# An antibody Fv against a DUF1330 domain-containing protein

The target was a DUF1330 domain-containing protein from Hyphomicrobiales: MPKAYWVVTYRSVTNPAAWEAYAKLAKPAIAEAGGRFLALTQPAKVYESGMNQRVVLVEFDNLEKAIACHDTPGYAAALKALGTGNVERDLRIVEGAA

The starting Fv, numbered sequentially along each chain: VH: EVQLVESGGGLVQPGGSLRLSCAASGYTDTITLTNWVRQAPGKGLEWVGDILFGVDLINYNQNFKDRFTISRDKSKNTAYLQMNSLRAEDTAVYYCARWDFGAKPSDYKMYWGQGTLVTVSS VL: DIQMTQSPSSLSASVGDRVTITCRASESISKYGAYFVNWFQQKPGKAPKLLIYSASKLQSGVPSRFSGSGSGTDFTLTISSLQPEDFATYYCHQGHYDQAAFGQGTKVEIK

Predicted starting complex, target first:
């Protein structure tokens, strides 16, 4: 089965403390769901419309697991900590190439 | 099994203050979300606020934010609701309710205490 | 904030009836998932009891005659065959993000 990925790009982080609370809960929840962090960093380089903001890549064994991770109790708690209006980000779940 | 016990309710005059406690028995090392929920006589449930243990994030229903404060004692596994400037409409049974976030997607658990009555009257 | 509007406010039913209670969110929850959409049962003088979590998942120890469904803004609780112990008040609830709200409640009474 093809691997699957969370691709998360941030546009802004207006409340870093809320993000830190989110991350403290989200990282264990993602790991428990079988996610492996491939990147959790600022871009090394930015082109065109890219933003110099945090990028997160997480790998999963398959698409079903990647989607299921978002719906776990642990990830729901992380989203509660993140709240609304504290970051602006794009989260996409994609299947990798065969 | 977790059990929750509220205490600190009673009769208080308008303008007075009370501090409610929600003590949890039974240990877990999971992330928990403890809620305060109230119910006036003959009325429905109303969310007052919550505290997410582990990161100590506190959220309030905007109607109470200026008079009520939520806190916890890290050493006693206890959450508190400090209520100030009490009014007759604050008369209610106050419950604590706790969500435990288990390690697996299916391990979602919730616990309620028995409630403690707060009566605000002259 | 996301408010939950529950209907009906009360209903009368007989043992064996199928009962459906609806709850509408003031804005779509689908963008974030329905994980903290829940249904509670409350009997007089007692604390509420969780029946359904994540919109459709049955809590441990709750009879299978209870079911939940819905997405977006519209959520339902169904009791497939009402039993004597099911006469109670039912509340929908959302607890997403830095907020929470209960519906107004639905009292289920014996006909």
């Amino acid at each position: 089965m093809p691997k699957a990925y969370w691709v998360v790009t941030y546009r802004s982080v207006t409340n870093p403390a809320a993000w830190e609370a989110y991350a403290k809960l989200a990282k264990p929840a993602i790991a428990e769901a079988g996610g492996r962090f491939l990147a959790l960093t600022q871009p090394a380089k930015v082109y065109e419309s890219g933003m110099n903001q945090r990028v997160v890549l997480v790998e999963f064994d398959n698409l079903e697991k990647a989607i299921a991770c978002h719906d776990t109790p642990g990830y729901a708690a992380a989203l509660k900590a993140l709240g609304t209006g504290n970051v602006e980000r794009d989260l996409r779940i994609v299947e990798g190439a065969a | 099994e977790v059990q929750l016990v509220e205490s600190g309710g009673g009769l208080v005059q308008p303008g007075g203050s009370l501090r409610l406690s929600c003590a949890a028995s039974g240990y877990t090392d999971t992330i928990t979300l403890t809620n305060w929920v109230r119910q006036a006589p003959g009325k429905g449930l109303e969310w007052v606020g919550d505290i997410l243990f582990g990161v100590d994030l506190i959220n309030y229903n905007q109607n109470f934010k200026d008079r009520f404060t939520i806190s916890r004692d890290k050493s006693k596994n206890t959450a508190y609701l400090q209520m100030n400037s009490l009014r007759a409409e604050d008369t209610a049974v106050y419950y604590c309710a706790r969500w435990d976030f288990g390690a697996k997607p299916s391990d979602y658990k919730m616990y309620w205490g028995q409630g403690t009555l707060v009566t605000v009257s002259s | 904030d996301i408010q939950m509007t529950q209907s009906p406010s009360s209903l009368s039913a007989s043992v064996g009836d199928r009962v459906t209670i609806t709850c509408r969110a003031s804005e779509s929850i689908s963008k974030y998932g329905a994980y903290f959409v829940n249904w509670f049962q409350q009997k007089p003088g007692k604390a509420p009891k969780l029946l359904i979590y994540s919109a459709s998942k049955l809590q441990s120890g709750v009879p299978s005659r209870f079911s939940g469904s819905g997405s977006g803004t519209d959520f339902t609780l169904t009791i497939s065959s009402l039993q004597p112990e099911d006469f109670a008040t039912y509340y929908c609830h959302q607890g997403h993000y830095d907020q929470a709200a209960f519906g107004q409640g639905t009292k289920v009474e014996i006909k």

All structures and outcomes here were computed, and none has been checked by experiment.

## The light-chain loops and their heavy-chain neighbours

The first variant was light Tyr35Trp/Phe36Asp/Tyr97Asn, in CDR-L1 and CDR-L3. The starting design, the initial baseline, had no dependable placement on the target, so the old residues had no assignable partners. The substitutions were predicted to destabilize the complex, and the placement remained uncertain.

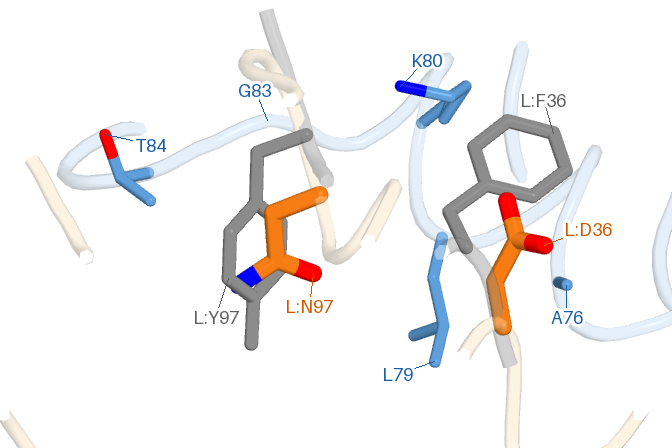
Light Tyr97Asn and Phe36Asp with target Ala76, Leu79 and Lys80, old side chains in gray, new in orange and target residues in blue. Dashes in these pictures mark polar contacts in a single prediction; the text goes by what most predictions agree on, which may be fewer bonds.

Heavy Leu33Pro/Leu57Phe, in CDR-H1 and CDR-H2, came with light Phe36Tyr/Tyr97Asn. This set was predicted to destabilize the complex too, leaving no trustworthy contacts to interpret.

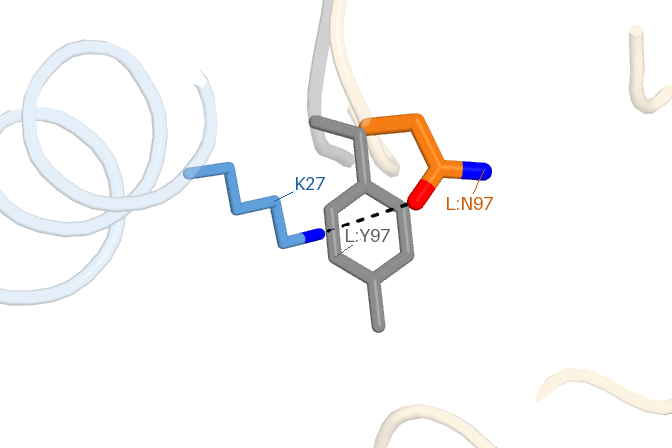
Light Tyr97Asn with target Lys27, the old binder overlaid on the new pose.

Heavy Ile31Met/Gly54Asp was paired with light Gly95Asp/Tyr97Asp. The prediction was a less stable complex. Burying carboxylates is costly, but without a settled pose that explanation could not be checked.

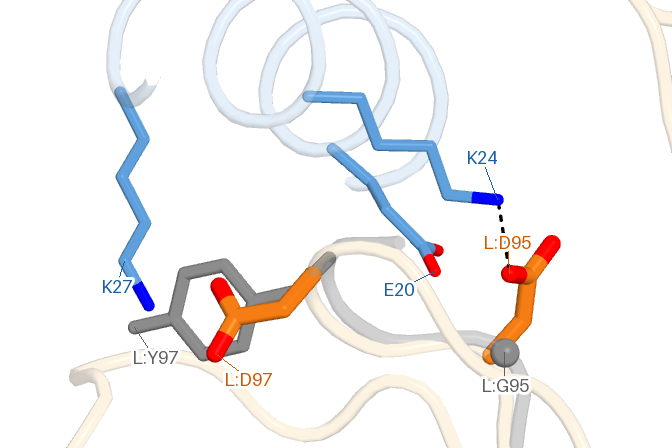
Light Tyr97Asp and Gly95Asp with target Glu20, Lys24 and Lys27, the old binder overlaid on the new pose.

Heavy Gly54Leu/Tyr108Trp and light Tyr35Pro/Gly95Tyr enlarged two glycines and a CDR-H3 aromatic and put proline into CDR-L1. They were predicted to destabilize the complex, which still had no defined interface.

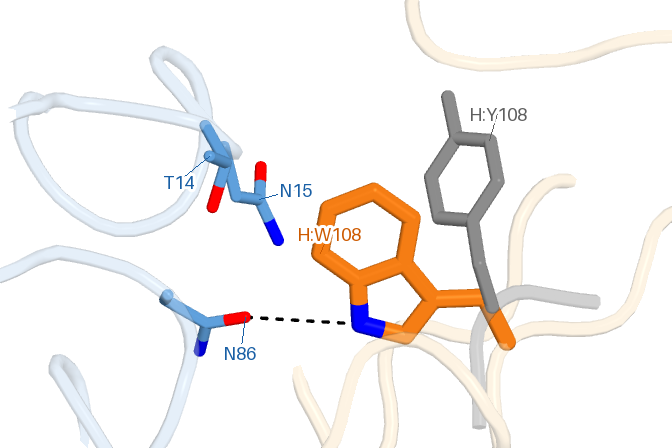
Heavy Tyr108Trp with target Thr14, Asn15 and Asn86, the old binder overlaid on the new pose.

Heavy Leu52Asp with light Tyr97Arg/Gln99Thr brought charge into CDR-H2 and CDR-L3. Predicted stability fell, and no reliable geometry emerged to show why.

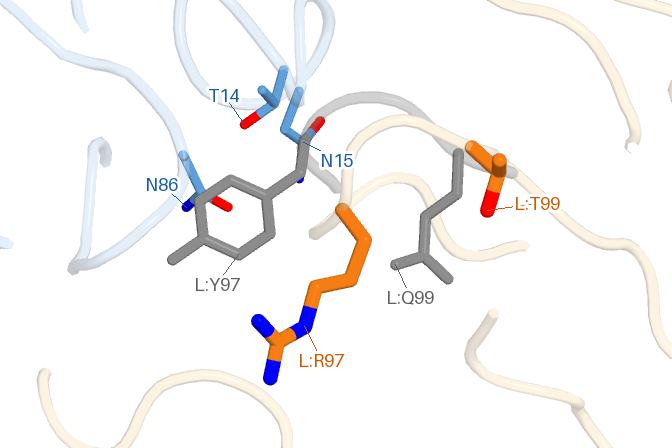
Light Tyr97Arg and Gln99Thr with target Thr14, Asn15 and Asn86, the old binder overlaid on the new pose.

Heavy Tyr108Ser and light Tyr32Met/Tyr35Asp/Phe36Ile removed four aromatic rings. This was also predicted to destabilize the complex. The docking stayed ambiguous, and the starting design remained the baseline.

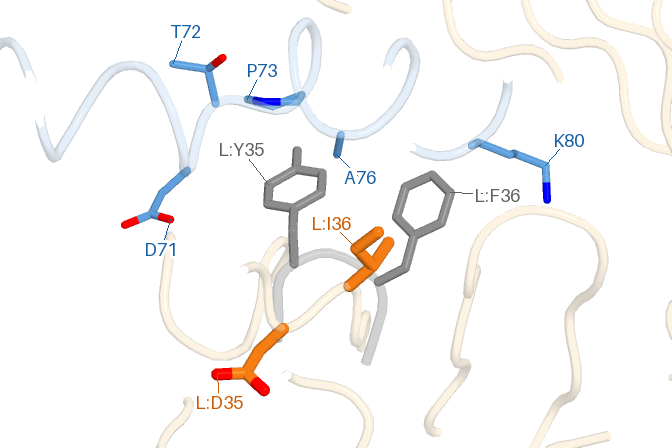
Light Phe36Ile and Tyr35Asp with target Asp71, Pro73 and Ala76.

## CDR-H2 and the target helices

Heavy Leu52Ile/Asp107Arg changed a side chain's branching in CDR-H2 and reversed a charge in CDR-H3, both at residues without known partners. The pair was predicted to stabilize the complex and became the baseline. A credible pose appeared, with heavy Ile52 against helical Leu25 of the target, while heavy Arg107 made no persistent contact. The hydrophobic pairing plausibly helped, though neither substitution was tested alone.

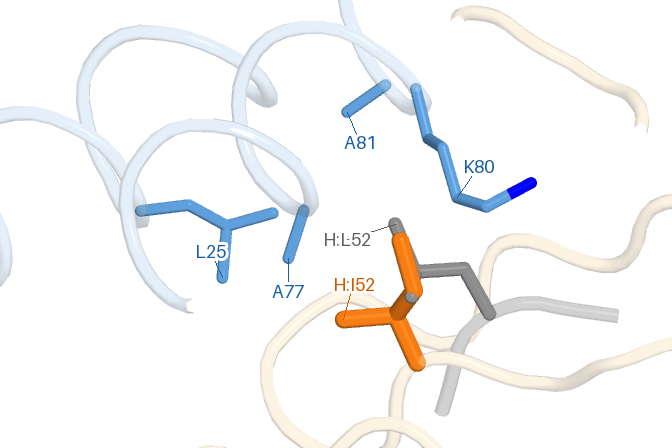
Heavy Leu52Ile with target Leu25, Ala77, Lys80 and Ala81.

Next came heavy Leu57Val with light Gly33Ser/Phe36Asn. Heavy Leu57 had rested on target Ala81, light Gly33 had grazed target His70 and Asp71, and light Phe36 had covered target Pro73 and Ala76. This variant was predicted to stabilize the complex further and was carried forward. Heavy Val57 kept its partner, while light Ser33 and Asn36 only brushed target His70 and Ala76, respectively. Heavy Asp50 gained packing on target Lys80, and light Ser54 lost it on target Asp71. The smaller side chains may have let the Fv seat better.

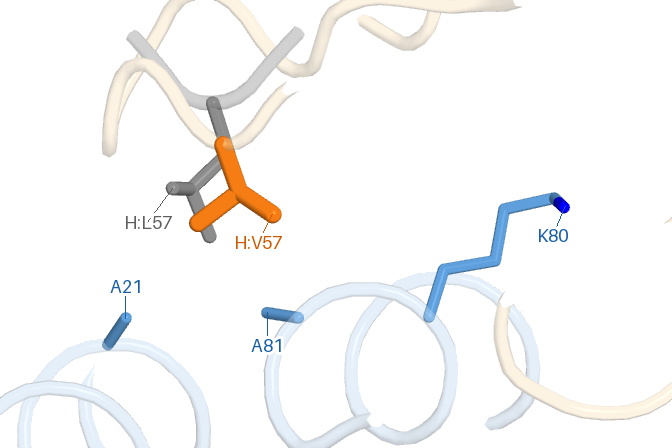
Heavy Leu57Val with target Ala21, Lys80 and Ala81.

Heavy Val57Ile and light Asn36Thr/Tyr53Arg altered residues touching target Ala81, Ala76 and Pro73, respectively. They were predicted to destabilize the complex. Heavy Ile57 additionally reached target Ala21, but light Thr36 lost contact and light Arg53, in the framework, only skimmed target Asp71 and Pro73. Aromatic rings suit proline's nonpolar face, so losing the tyrosine may have outweighed the gain.

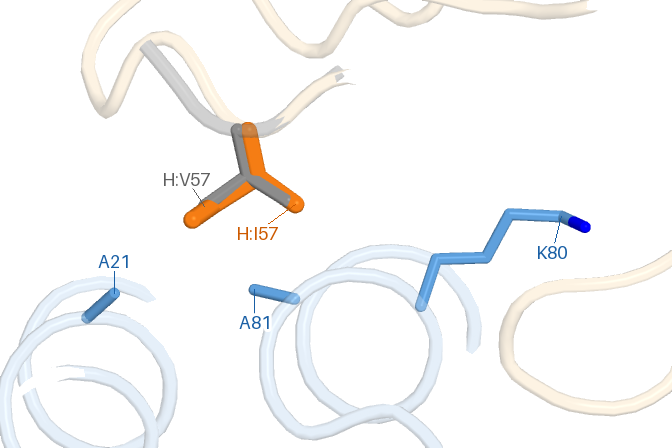
Heavy Val57Ile with target Ala21, Lys80 and Ala81.

Heavy Val55Trp and light Ser33Lys replaced a valine nestled against target Ala21, Lys24 and Leu25 and a serine at the edge of target His70. The pair was predicted to destabilize the complex severely, and the pose became unreliable. An indole may have been too large against that helix, although the lysine could also have contributed.

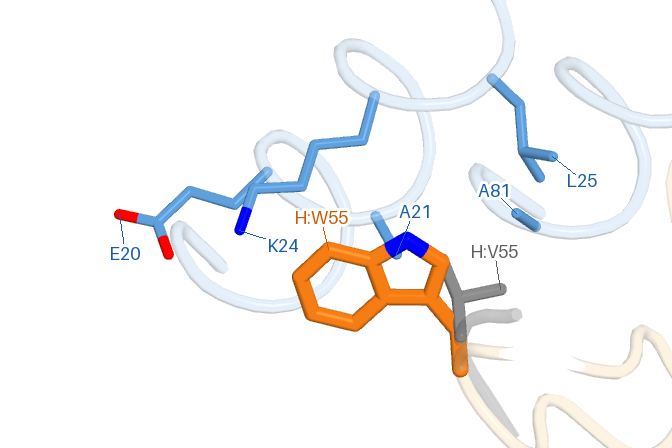
Heavy Val55Trp with target Ala21, Lys24 and Leu25.

Heavy Ile52Leu/Met110Gly was combined with light Asp98Asn. Heavy Ile52 had by now bridged target Leu25, Lys80 and Ala81, heavy Met110 had no regular partner, and light Asp98 lay on target Gly83. A less stable complex was predicted. Heavy Leu52 traded target Lys80 for Ala77, and light Asn98 left target Gly83, just grazing Lys80. Heavy Ala103 gained target Glu32, but heavy Trp99 and Tyr108 lost target Pro73 and Thr72. Isoleucine's shape probably fitted better, though removing the methionine might also have loosened CDR-H3.

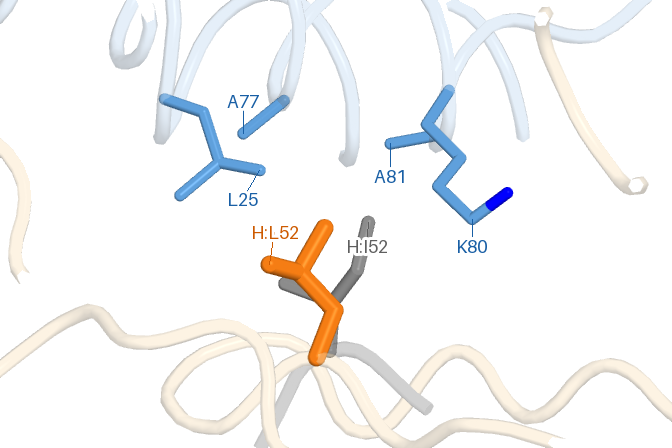
Heavy Ile52Leu with target Leu25, Ala77, Lys80 and Ala81.

## The CDR3 loops and the surroundings of target Lys80

In heavy Phe101Trp with light Ala34Met/Tyr97Trp, every side chain grew. Heavy Phe101 had covered target Pro73, Gly74 and Ala77, and light Ala34 had brushed target Asp71. Light Tyr97 had lain on target Leu79, Gly83 and Thr84, its backbone hydrogen-bonded to target Lys80. The variant was predicted to destabilize the complex. The light-chain contacts were unchanged, while heavy Trp101 lost target Gly74 and heavy Tyr108 lost target Thr72. The extra bulk apparently bought no new packing.

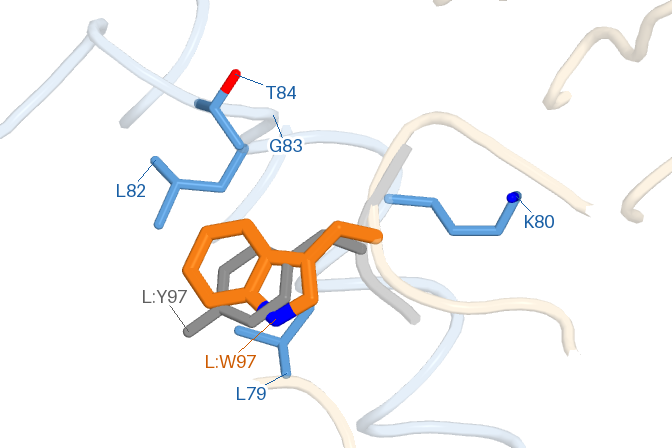
Light Tyr97Trp with target Leu79, Lys80, Gly83 and Thr84.

Heavy Asp50Ile/Ile52Val came with light Tyr35Lys/Tyr53Phe. Heavy Asp50 had formed a salt bridge with target Lys80, beside the packing of heavy Ile52. Light Tyr35 had met target Asp71 and Ala76, and light Tyr53 target Pro73. Predicted stability dropped sharply, and no dependable pose survived. Disturbing both chains' footholds together may have been too much, but no single cause could be identified.

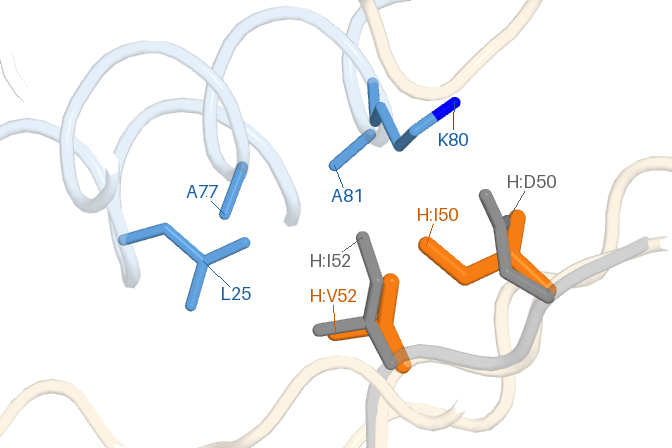
Heavy Ile52Val and Asp50Ile with target Leu25, Lys80 and Ala81, the variant overlaid on the earlier design's pose.

Heavy Ile31Trp/Ala103His/Tyr108Phe was joined by light Ala100Ser. Heavy Ile31 had touched target Leu25 and heavy Tyr108 target Thr72 and Pro73, while the heavy and light alanines skimmed target Glu32 and Lys80, respectively. Predicted stability was essentially unchanged, so the baseline stayed. Heavy Trp31 and His103 reached target Pro28, but heavy Phe108 lost target Thr72 and heavy Ile52 lost target Leu25. Gains and losses seemed to cancel.

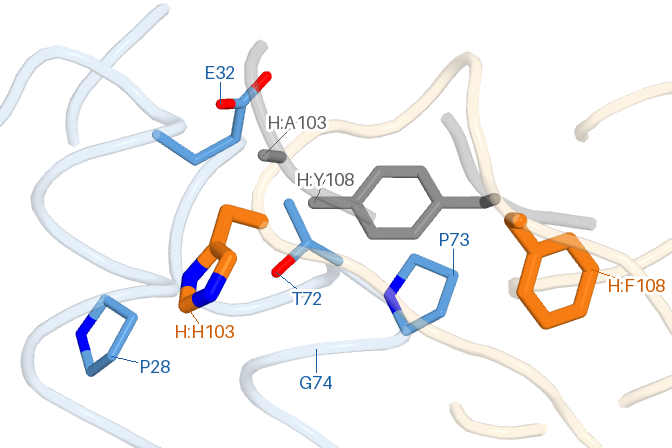
Heavy Tyr108Phe and Ala103His with target Pro28, Glu32, Thr72 and Pro73.

Heavy Val55His/Ser106Glu and light Asn36His/Tyr97Asn followed. Heavy Val55 had sat on the helix bearing target Leu25, and heavy Ser106 had hydrogen-bonded to target Glu32. Light Asn36 had grazed target Ala76, and light Tyr97 had covered target Leu79, Gly83 and Thr84. The set was predicted to destabilize the complex greatly, leaving its placement uncertain. Likely liabilities were a glutamate facing a glutamate and, again, a ring at heavy position 55.

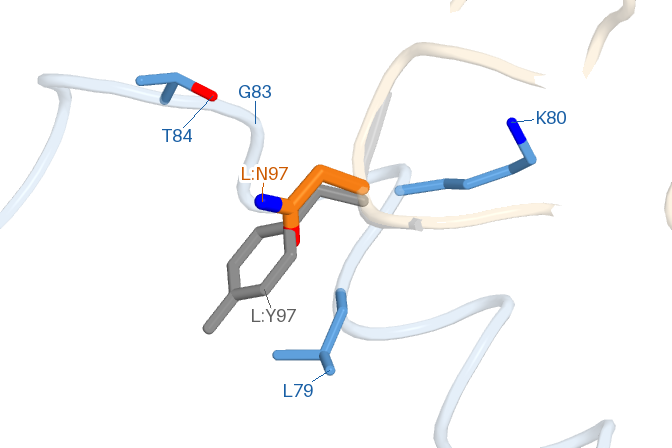
Light Tyr97Asn with target Leu79, Lys80, Gly83 and Thr84.

Heavy Asp50Leu/Asn59Thr/Phe101Tyr was tried with light Tyr32Lys. Heavy Asp50 had paired with target Lys80, which heavy Asn59 only brushed. Heavy Phe101 had spanned target Pro73, Gly74 and Ala77, and light Tyr32 had no steady partner. The variant was predicted to leave stability about the same and was not kept. Heavy Leu50 still packed on target Lys80, and the light Gly95 backbone gained a hydrogen bond to it, suggesting that the salt bridge was replaceable. Heavy Trp99 and Tyr101 lost target Pro73, and heavy Tyr108 lost target Thr72, without evident net cost.

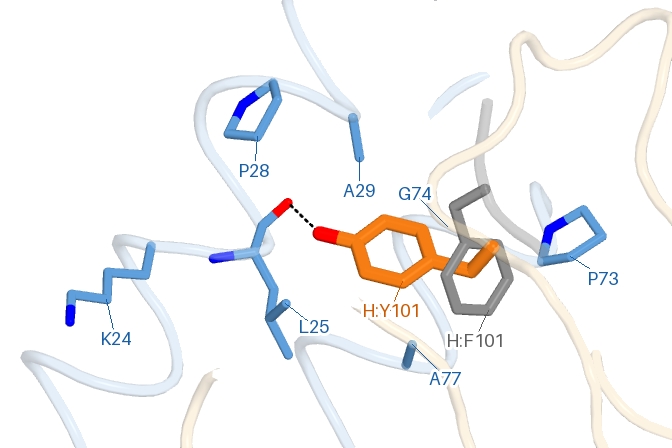
Heavy Phe101Tyr with target Pro73, Gly74 and Ala77.

Heavy Asn59Trp/Ala103Gly was combined with light Tyr97Arg/Asp98Met. The heavy residues had only skimmed target Lys80 and Glu32, respectively, while light Tyr97 and Asp98 had met the loop at target Gly83. These substitutions were predicted to stabilize the complex and were kept. Heavy Trp59 packed on target Lys80 and Gly83 and hydrogen-bonded to the Lys80 backbone. Light Arg97 retained target Leu79 and hydrogen-bonded to the target Gly83 backbone, while light Met98 took over target Thr84. Heavy Ile31 gained target Lys24, and light Ala34 gained target His70 and Ala76.

Carbonyls exposed at a helix end suit donors such as indole and guanidinium. That may have offset the proximity of light Arg97 to target Arg89 and the backbone hydrogen bonds to target Lys80 lost at light positions 97 and 99, though no substitution could be credited alone.

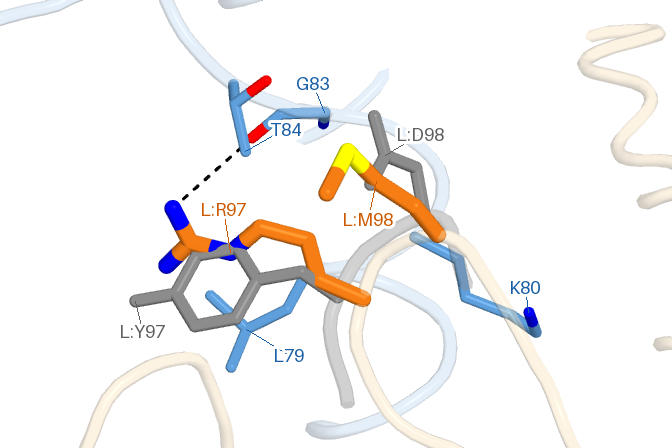
Light Tyr97Arg and Asp98Met with target Leu79, Lys80, Gly83 and Thr84.

## What the target wants from a binder

That variant was the best overall, carrying heavy Leu52Ile/Leu57Val/Asn59Trp/Ala103Gly/Asp107Arg and light Gly33Ser/Phe36Asn/Tyr97Arg/Asp98Met. It was predicted to form a far more stable complex than the start, with moderate confidence in the interface.

Its sequence was: VH: EVQLVESGGGLVQPGGSLRLSCAASGYTDTITLTNWVRQAPGKGLEWVGDIIFGVDVIWYNQNFKDRFTISRDKSKNTAYLQMNSLRAEDTAVYYCARWDFGGKPSRYKMYWGQGTLVTVSS VL: DIQMTQSPSSLSASVGDRVTITCRASESISKYSAYNVNWFQQKPGKAPKLLIYSASKLQSGVPSRFSGSGSGTDFTLTISSLQPEDFATYYCHQGHRMQAAFGQGTKVEIK

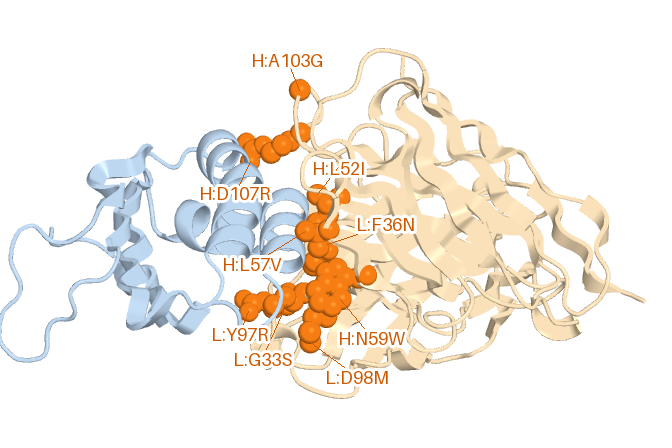
The final complex, target in pale blue and binder in pale orange, with side chains that differ from the start as orange spheres.

The predictions favored compact, branched hydrophobic residues at heavy 52, 55 and 57 against target Ala21, Leu25 and Ala81, and aromatics at heavy 99, 101 and 108 and light 53 around target Pro73. Target Lys80 was the hub, met by heavy Asp50 and Trp59 and the light His96 backbone. The adjoining loop suited long side chains at light 97 and 98, with a hydrogen-bond donor for the target Gly83 backbone. In the final model, heavy Arg107 also formed a salt bridge with target Glu32.

With the caveat that substitutions always came in groups, the predictions argued against rings at heavy 55, an acid at heavy 106 facing target Glu32, loss of the aromatic at light 53, and added bulk that reached no new surface.